The target is a ketosteroid isomerase-like protein from Actinomycetes.

Target sequence: MNATGIVEKALRAGREQDGEALAALMAPDGWIEWPFRPPGAPARMTGRARIREFLAGANGLIRFDEYRNVVIHETTDPEVVIAEYDVEGTVVASGAPFRQTVIAVFRVRDGLIESYRDYINPLPLIEVLNAT

Starting minibinder sequence: NDEEFDAREFVRAHLAAGRSPKDVFKTAAKYAKMFGVSEEEMVSALESDDPTPDEREVLALARERLRELRARQ

Predicted starting complex, target first:
Amino acid sequence: MNATGIVEKALRAGREQDGEALAALMAPDGWIEWPFRPPGAPARMTGRARIREFLAGANGLIRFDEYRNVVIHETTDPEVVIAEYDVEGTVVASGAPFRQTVIAVFRVRDGLIESYRDYINPLPLIEVLNAT
Amino acid sequence: NDEEFDAREFVRAHLAAGRSPKDVFKTAAKYAKMFGVSEEEMVSALESDDPTPDEREVLALARERLRELRARQ
């Protein structure tokens, strides 16, 4: 399966909030990066096992209702694929709408994601956390 | 270490934004749990040489939470 197919599976796993499926797509020593993040949040997380545990805890905070405007860009490097998408969601604790606009840069090697640079917008997340 | 939750950075930023110490502690504790930071690690991270009154209050809340946890063991 080429890099585009792996990224399509990753987006599907993310949309379904299937943390086991997303973690299974990561290389054992692969990592996620967050270039933009709330103050104090980690800039990256390395290792499939650590990522699996994190997703199991994090996926309950916001319900993803829909991904919109999904675009997948192949690049001149066949290992590198870029995805753009918007999230329509709901904050579980309050019922408030949650919206995200995302660019994600993936490097895929040997059918697994080696790196996942997740350019989220931190402002909606900061607002959710501050509304405790 | 950029792979760990930085409780001190979180607390300082949110107090500077005008949030109350109680609200900041409550949110910081949720983040710490999400990223695998123990109550002991959180107390250690929040200790400083010259805390503001608000920082001192957040630290006191973290210490009380740690005492409660230890009392249940």

Every structure and every effect on binding described here comes from computation rather than experiment.

## Variant 1: F10E

Q: What does F10E do in the binder's first helix?

A: The predicted effect is negative. Phe10 only grazes the target's Pro39 and Gly40, whereas Glu10 forms a salt bridge with its Arg37. However, the pose shifts, and the binder's Asp2 loses its backbone hydrogen bonds to target Ala43 and Arg44, with Glu4 partly taking over. The new charge pair apparently does not repay that rearrangement, and the starting design stays.

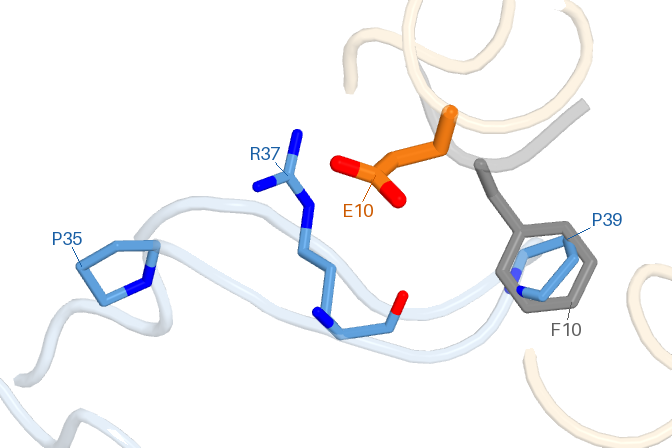
F10E near target Pro35, Arg37 and Pro39, with the old binder laid onto the new pose, the old side chain gray, the new one orange and target residues blue. Throughout, dashed lines are the polar contacts of just the one model drawn; the discussion ignores those that don't recur across predictions.

## Variant 2: F5H+K26T

Q: How does F5H+K26T fare, changing the binder's opening loop and second helix?

A: It is predicted to be very damaging. Beforehand, Phe5 rests against the target's Gly40 and Lys26 just reaches its Thr132. The variant cannot be placed reliably on the target, so its contacts are unknown. A more polar ring at position 5 may be responsible, but neither mutation is tested alone.

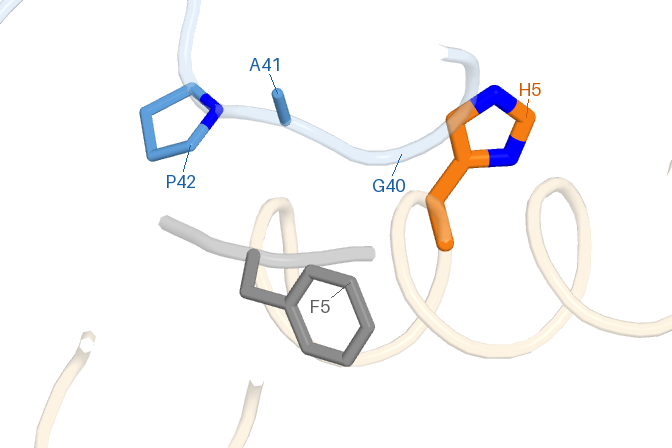
F5H near target Gly40, Ala41 and Pro42, with the variant laid onto the earlier pose.

## Variant 3: E9K

Q: What follows from E9K, a charge reversal in the first helix?

A: It is predicted to be tolerated, with no gain. Glu9 lies against the target's Pro39 and Gly40, while Lys9 keeps only Gly40, and the binder's Asp2 loses its salt bridge to target Arg44. Proline and glycine are uncharged, which may be why the reversal matters so little.

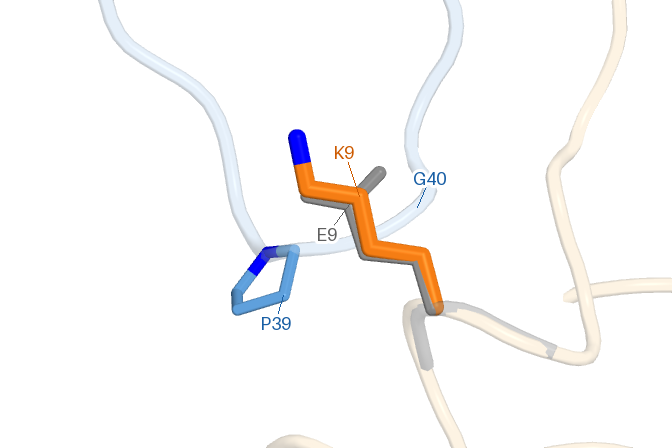
E9K beside target Pro39 and Gly40.

## Variant 4: R19V

Q: What about R19V, in the loop after the first helix?

A: This is predicted to be harmless, though no improvement. Arg19 hydrogen-bonds to the side chain and backbone of the target's Asn130, whereas Val19 makes no lasting contact. Those bonds seem to be worth little, as is common when water can supply similar ones.

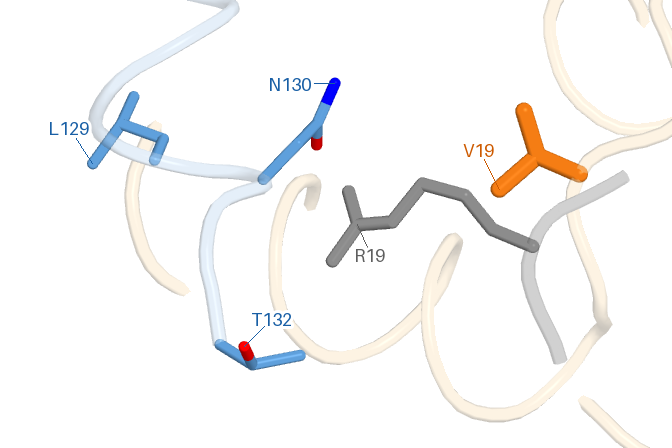
R19V with target Leu129, Asn130 and Thr132.

## Variant 5: E9Q+H14E

Q: Does moving a negative charge along the first helix, with E9Q+H14E, matter?

A: The predicted effect is neutral. Gln9 stays against the target's Pro39 and Gly40 and adds a hydrogen bond to the Gly40 backbone. Glu14 hydrogen-bonds to target Asn130 as His14 does, while the binder's Asp2 loses its salt bridge to target Arg44. The interface changes little, and the mutations are not kept.

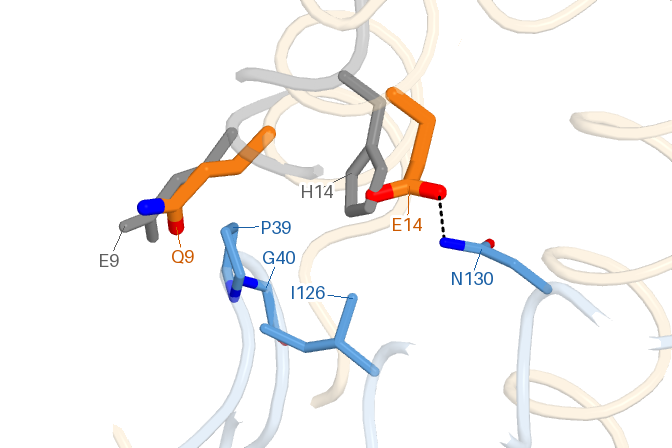
E9Q+H14E with target Pro39, Gly40, Ile126 and Asn130.

## Variant 6: T27I

Q: What happens when T27I makes the second helix more hydrophobic?

A: It is expected neither to help nor to hurt. Thr27 touches the target's Leu129 and hydrogen-bonds to its backbone. Ile27 has no hydroxyl for that bond, but sits against both Leu129 and Asn130. This looks like an even trade, and the starting design remains the best design so far.

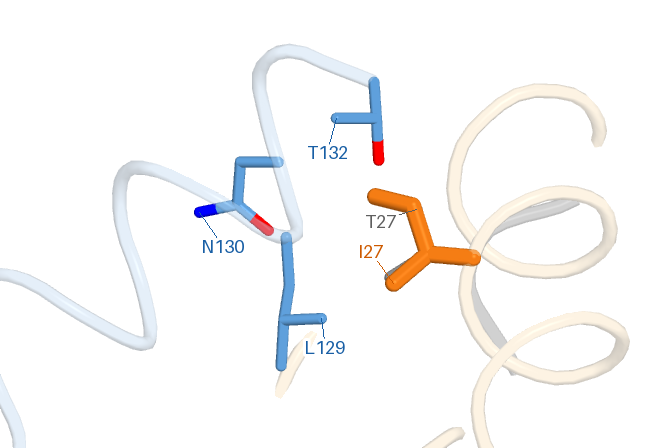
T27I beside target Leu129, Asn130 and Thr132.

## Variant 7: D6T+Y31R

Q: How does the binder respond to D6T+Y31R, in its opening loop and second helix?

A: The pair is expected to hurt badly. Asp6 makes a backbone hydrogen bond with the target's Gly40, and Tyr31 spans its Pro38 and Leu129. No dependable pose emerges for the variant. A charged, flexible arginine plausibly suits that nonpolar patch poorly, although threonine could also disturb the binder's loop.

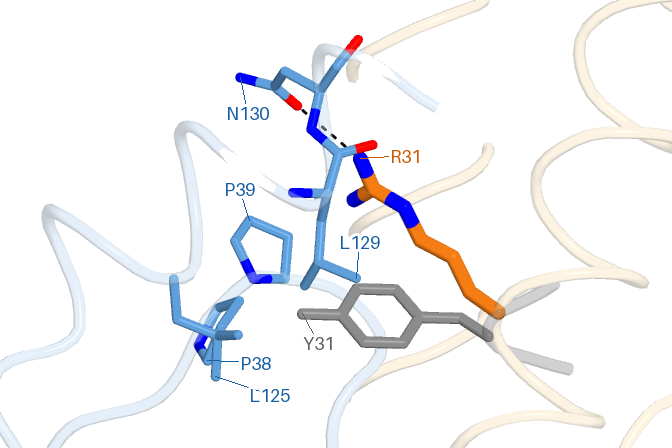
Y31R among target Pro38, Pro39, Leu125, Leu129 and Asn130.

## Variant 8: F5W

Q: What does a larger ring do in the opening loop, as in F5W?

A: It is predicted to be tolerated, without benefit. Trp5 keeps the contact Phe5 has with the target's Gly40 and also reaches Pro42. Elsewhere, binder Asp2 loses its salt bridge to target Arg44, and binder Thr27 its packing against target Leu129. Gains and losses may cancel, and Phe5 stays.

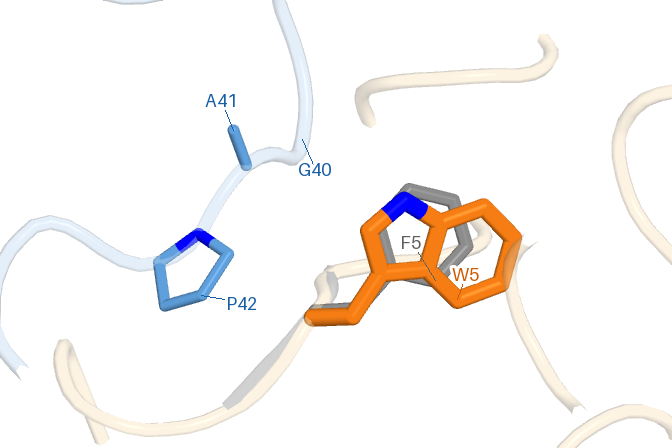
F5W beside target Gly40, Ala41 and Pro42.

## Variant 9: R19Y

Q: What comes of R19Y, which puts a ring in the loop after the first helix?

A: The predicted effect is positive, and this becomes the best design so far. Tyr19 gives up the arginine's hydrogen bonds to target Asn130 and has no stable contact of its own, so nothing local explains the gain.

Elsewhere, the binder's Asp2, Phe5 and Phe10 settle against the target's Arg44, Pro42 and Pro38, respectively. The Asp2 salt bridge disappears, as do binder His14's bond to target Asn130 and binder Met34's contact with target Leu61. Since valine brings no gain, removing arginine seems insufficient, and tyrosine may subtly alter how the binder sits. R19Y is carried forward.

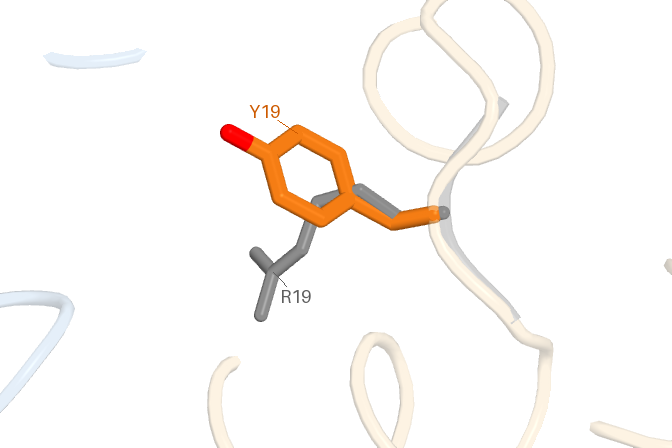
R19Y, with the old binder laid onto the new pose and no target residue near enough to draw.

## Variant 10: E9P

Q: With Tyr19 in place, what does E9P do?

A: It is predicted to be very harmful. Glu9 lies against the target's Pro39 and Gly40, which Pro9 hardly reaches, and the packing just gained by the binder's Asp2, Phe5 and Phe10 is lost. Lysine is tolerated here, so the likely cause is proline's rigid backbone and missing amide hydrogen distorting the first helix.

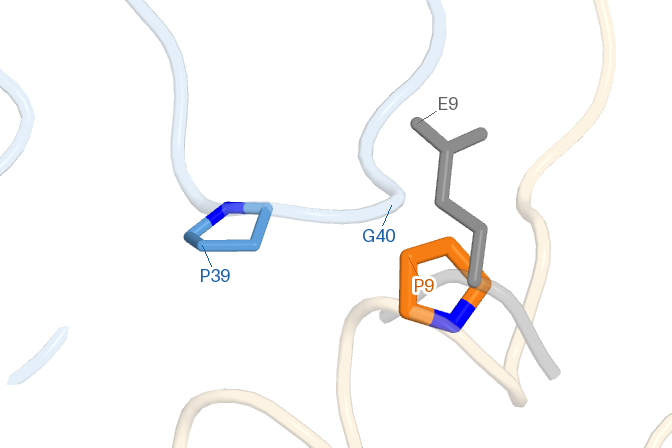
E9P beside target Pro39 and Gly40.

## Variant 11: F5L+D6E

Q: How do two conservative loop mutations, F5L+D6E, turn out?

A: The predicted effect is strongly negative. In the best design so far, Phe5 covers the target's Gly40 and Pro42, and Asp6 pairs with the Gly40 backbone. The variant has no trustworthy placement. Preserving hydrophobicity and charge is apparently not enough in this loop, though either mutation could be the cause.

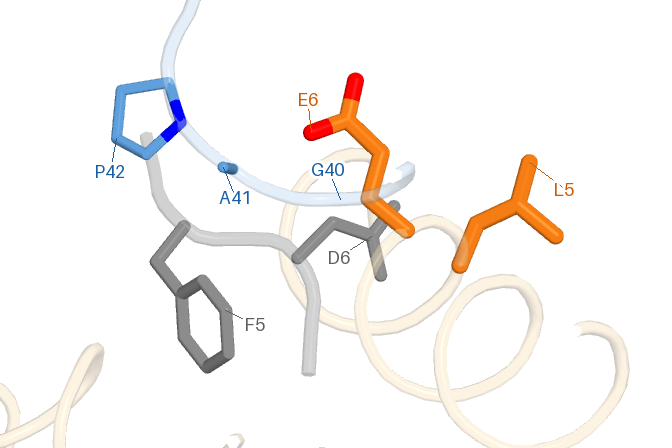
F5L+D6E near target Gly40, Ala41 and Pro42, with the variant laid onto the earlier pose.

## Variant 12: E3D+F5Y

Q: What if E3D+F5Y shortens one loop side chain and adds a hydroxyl to another?

A: This is expected to hurt a great deal. Glu3 forms salt bridges with the target's Arg44 and Arg50 and a hydrogen bond with its Thr46. Asp3 keeps the Arg44 bridge and a backbone hydrogen bond to Arg50, but seems too short for the rest. Tyr5 retains target Gly40 and loses Pro42, and the binder's Asp2 and Phe10 also shed contacts. Both mutations may contribute.

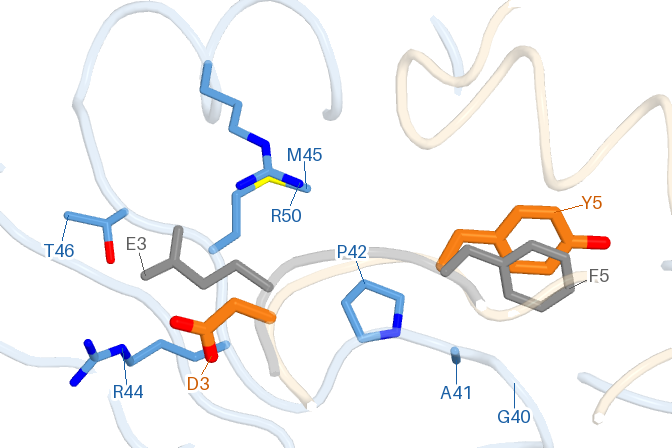
E3D+F5Y with target Gly40, Pro42, Arg44, Thr46 and Arg50.

## Variant 13: E9Q+H14T

Q: Where does E9Q+H14T, in the first helix, lead?

A: It is predicted to be harmful. Gln9 holds the target's Gly40 but loses Pro39, and Thr14 lacks even the light touch of His14 on target Pro38 and Pro39. The binder's Asp2, Phe5 and Phe10 lose packing too. E9Q is tolerated alongside H14E, which casts suspicion on threonine, a poor helix former, but that earlier variant lacks Tyr19.

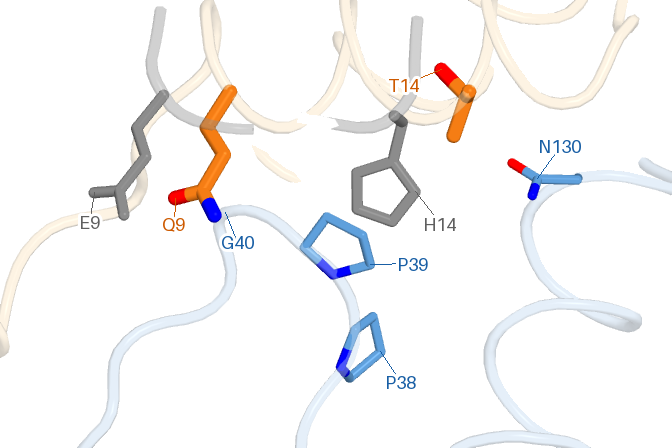
E9Q+H14T with target Pro38, Pro39, Gly40 and Asn130.

## Variant 14: E3Y

Q: What is the effect of trading an acid for a ring with E3Y?

A: The mutation is predicted to be highly damaging. Tyr3 leans on the target's Ala43 and Arg44, but loses the glutamate's salt bridges to Arg44 and Arg50 and its hydrogen bond to Thr46. Binder Phe5 also slips off target Pro42. This single mutation suggests that the arginine-bearing patch needs a negative partner more than added bulk.

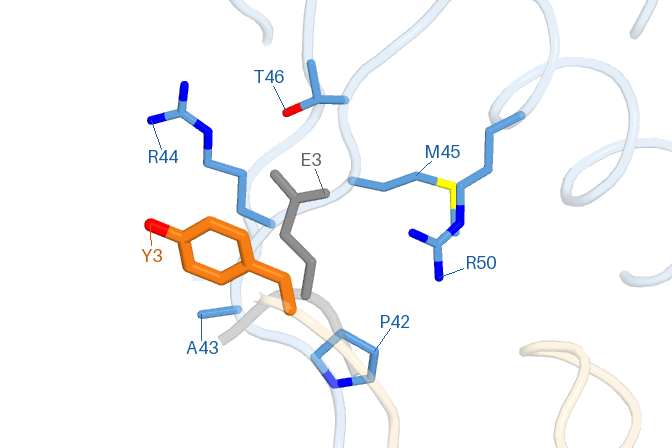
E3Y among target Ala43, Arg44, Thr46 and Arg50.

## Variant 15: F10V

Q: How does a smaller hydrophobic residue serve in the first helix, with F10V?

A: It is expected to hurt severely. Phe10 now meets the target's Pro38, whereas Val10 only brushes Pro39 and Gly40, and binder Phe5 comes away from target Gly40 and Pro42. New contacts from the binder's His14, Lys30 and Phe35 do not compensate. With glutamate also unfavorable here, the ring probably helps seat the binder against this target loop.

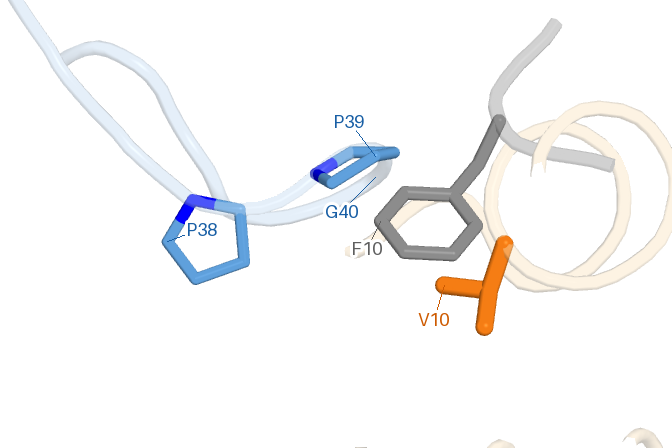
F10V beside target Pro38, Pro39 and Gly40.

## Variant 16: E9R+T27I

Q: What results from changing the first and second helices together with E9R+T27I?

A: The pair is predicted to be advantageous, and both mutations join R19Y in the best design so far. Arg9 keeps the glutamate's contacts with the target's Pro39 and Gly40. Thr27, which by now hydrogen-bonds to target Asn130, gives way to an isoleucine nestled against Ile126, Leu129 and Asn130. Binder Glu3 also gains contact with target Met45, and binder Asp23 with target Asn130.

Fuller hydrophobic packing against the target helix is a plausible reason. Yet T27I alone is neutral in the starting design, so neither mutation can take the credit.

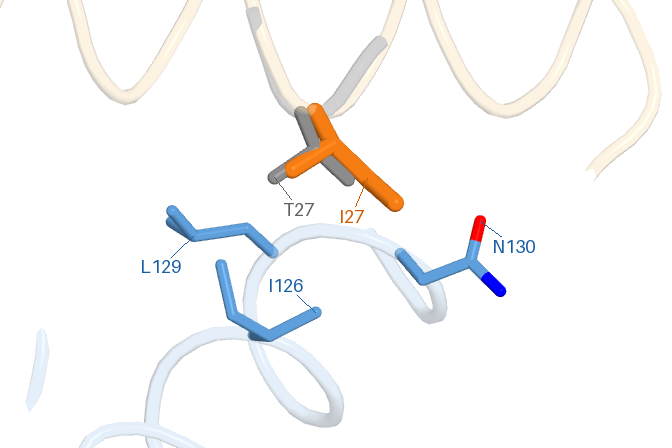
T27I beside target Ile126, Leu129 and Asn130.

## Variant 17: E3D+D23T

Q: What does E3D+D23T do in the opening loop and second helix?

A: The predicted effect is negative, and neither mutation is kept. Glu3 engages the target's Arg44, Met45, Thr46 and Arg50, while Asp3 retains only the Arg44 salt bridge. Thr23 scarcely reaches target Asn130, which Asp23 rests against, and the binder's Asp2 and Phe5 also lose contacts. The shorter acid is the likelier cause, though it is never tested alone.

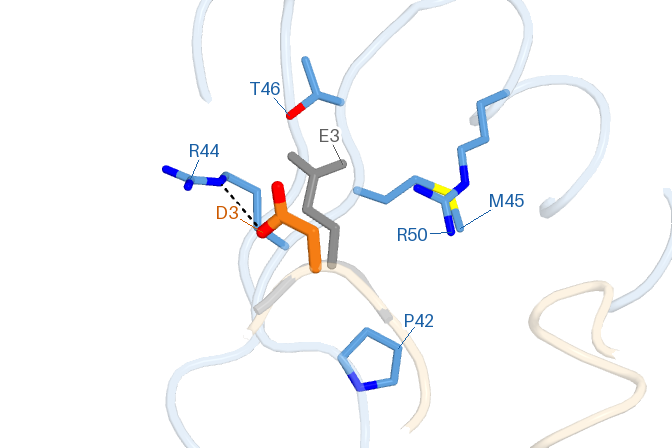
E3D with target Pro42, Arg44, Met45, Thr46 and Arg50.

## What the target asks of a binder

The best design overall is variant 16, carrying E9R+R19Y+T27I. Its modelled interface is confident, and its predicted binding is far better than that of the starting design.

Final sequence: NDEEFDARRFVRAHLAAGYSPKDVFKIAAKYAKMFGVSEEEMVSALESDDPTPDEREVLALARERLRELRARQ

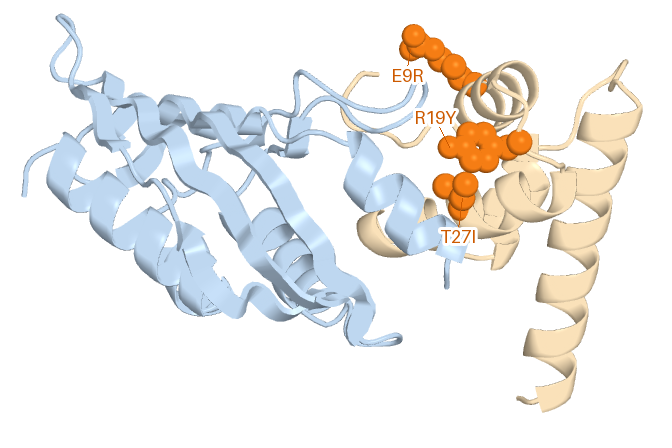
The whole final complex, with the target pale blue, the binder pale orange and the side chains changed by E9R+R19Y+T27I as orange spheres.

The predictions favor a binder whose opening loop follows the target's backbone, with Asp2 hydrogen-bonding to target Ala43 and Arg44, and Asp6 to target Gly40. At binder position 3 they favor glutamate, which has the charge and reach for the target's Arg44, Thr46 and Arg50.

The target's proline-rich loop appears to suit aromatic rings, with binder Phe5 at its Ala41 and Pro42, and binder Phe10 and Tyr31 at its Pro38. Tyr31 also joins Ile27 in covering the target's Ile126 and Leu129. The binder's Met34 and Phe35 meet target Phe54, and its Lys30 bonds to target Leu129 and Thr132, though no variant tests these positions. Binder position 9 accepts long polar side chains of either charge, and position 19 favors tyrosine, seemingly by an indirect route.

The predictions argue against removing the acid at binder position 3, putting proline at 9, or replacing the ring at 10 with valine or glutamate. Less certainly, because the mutations come in pairs, they also discourage shortening Glu3, replacing Asp6 or Tyr31, and using histidine, leucine or tyrosine at position 5, where tryptophan is tolerated.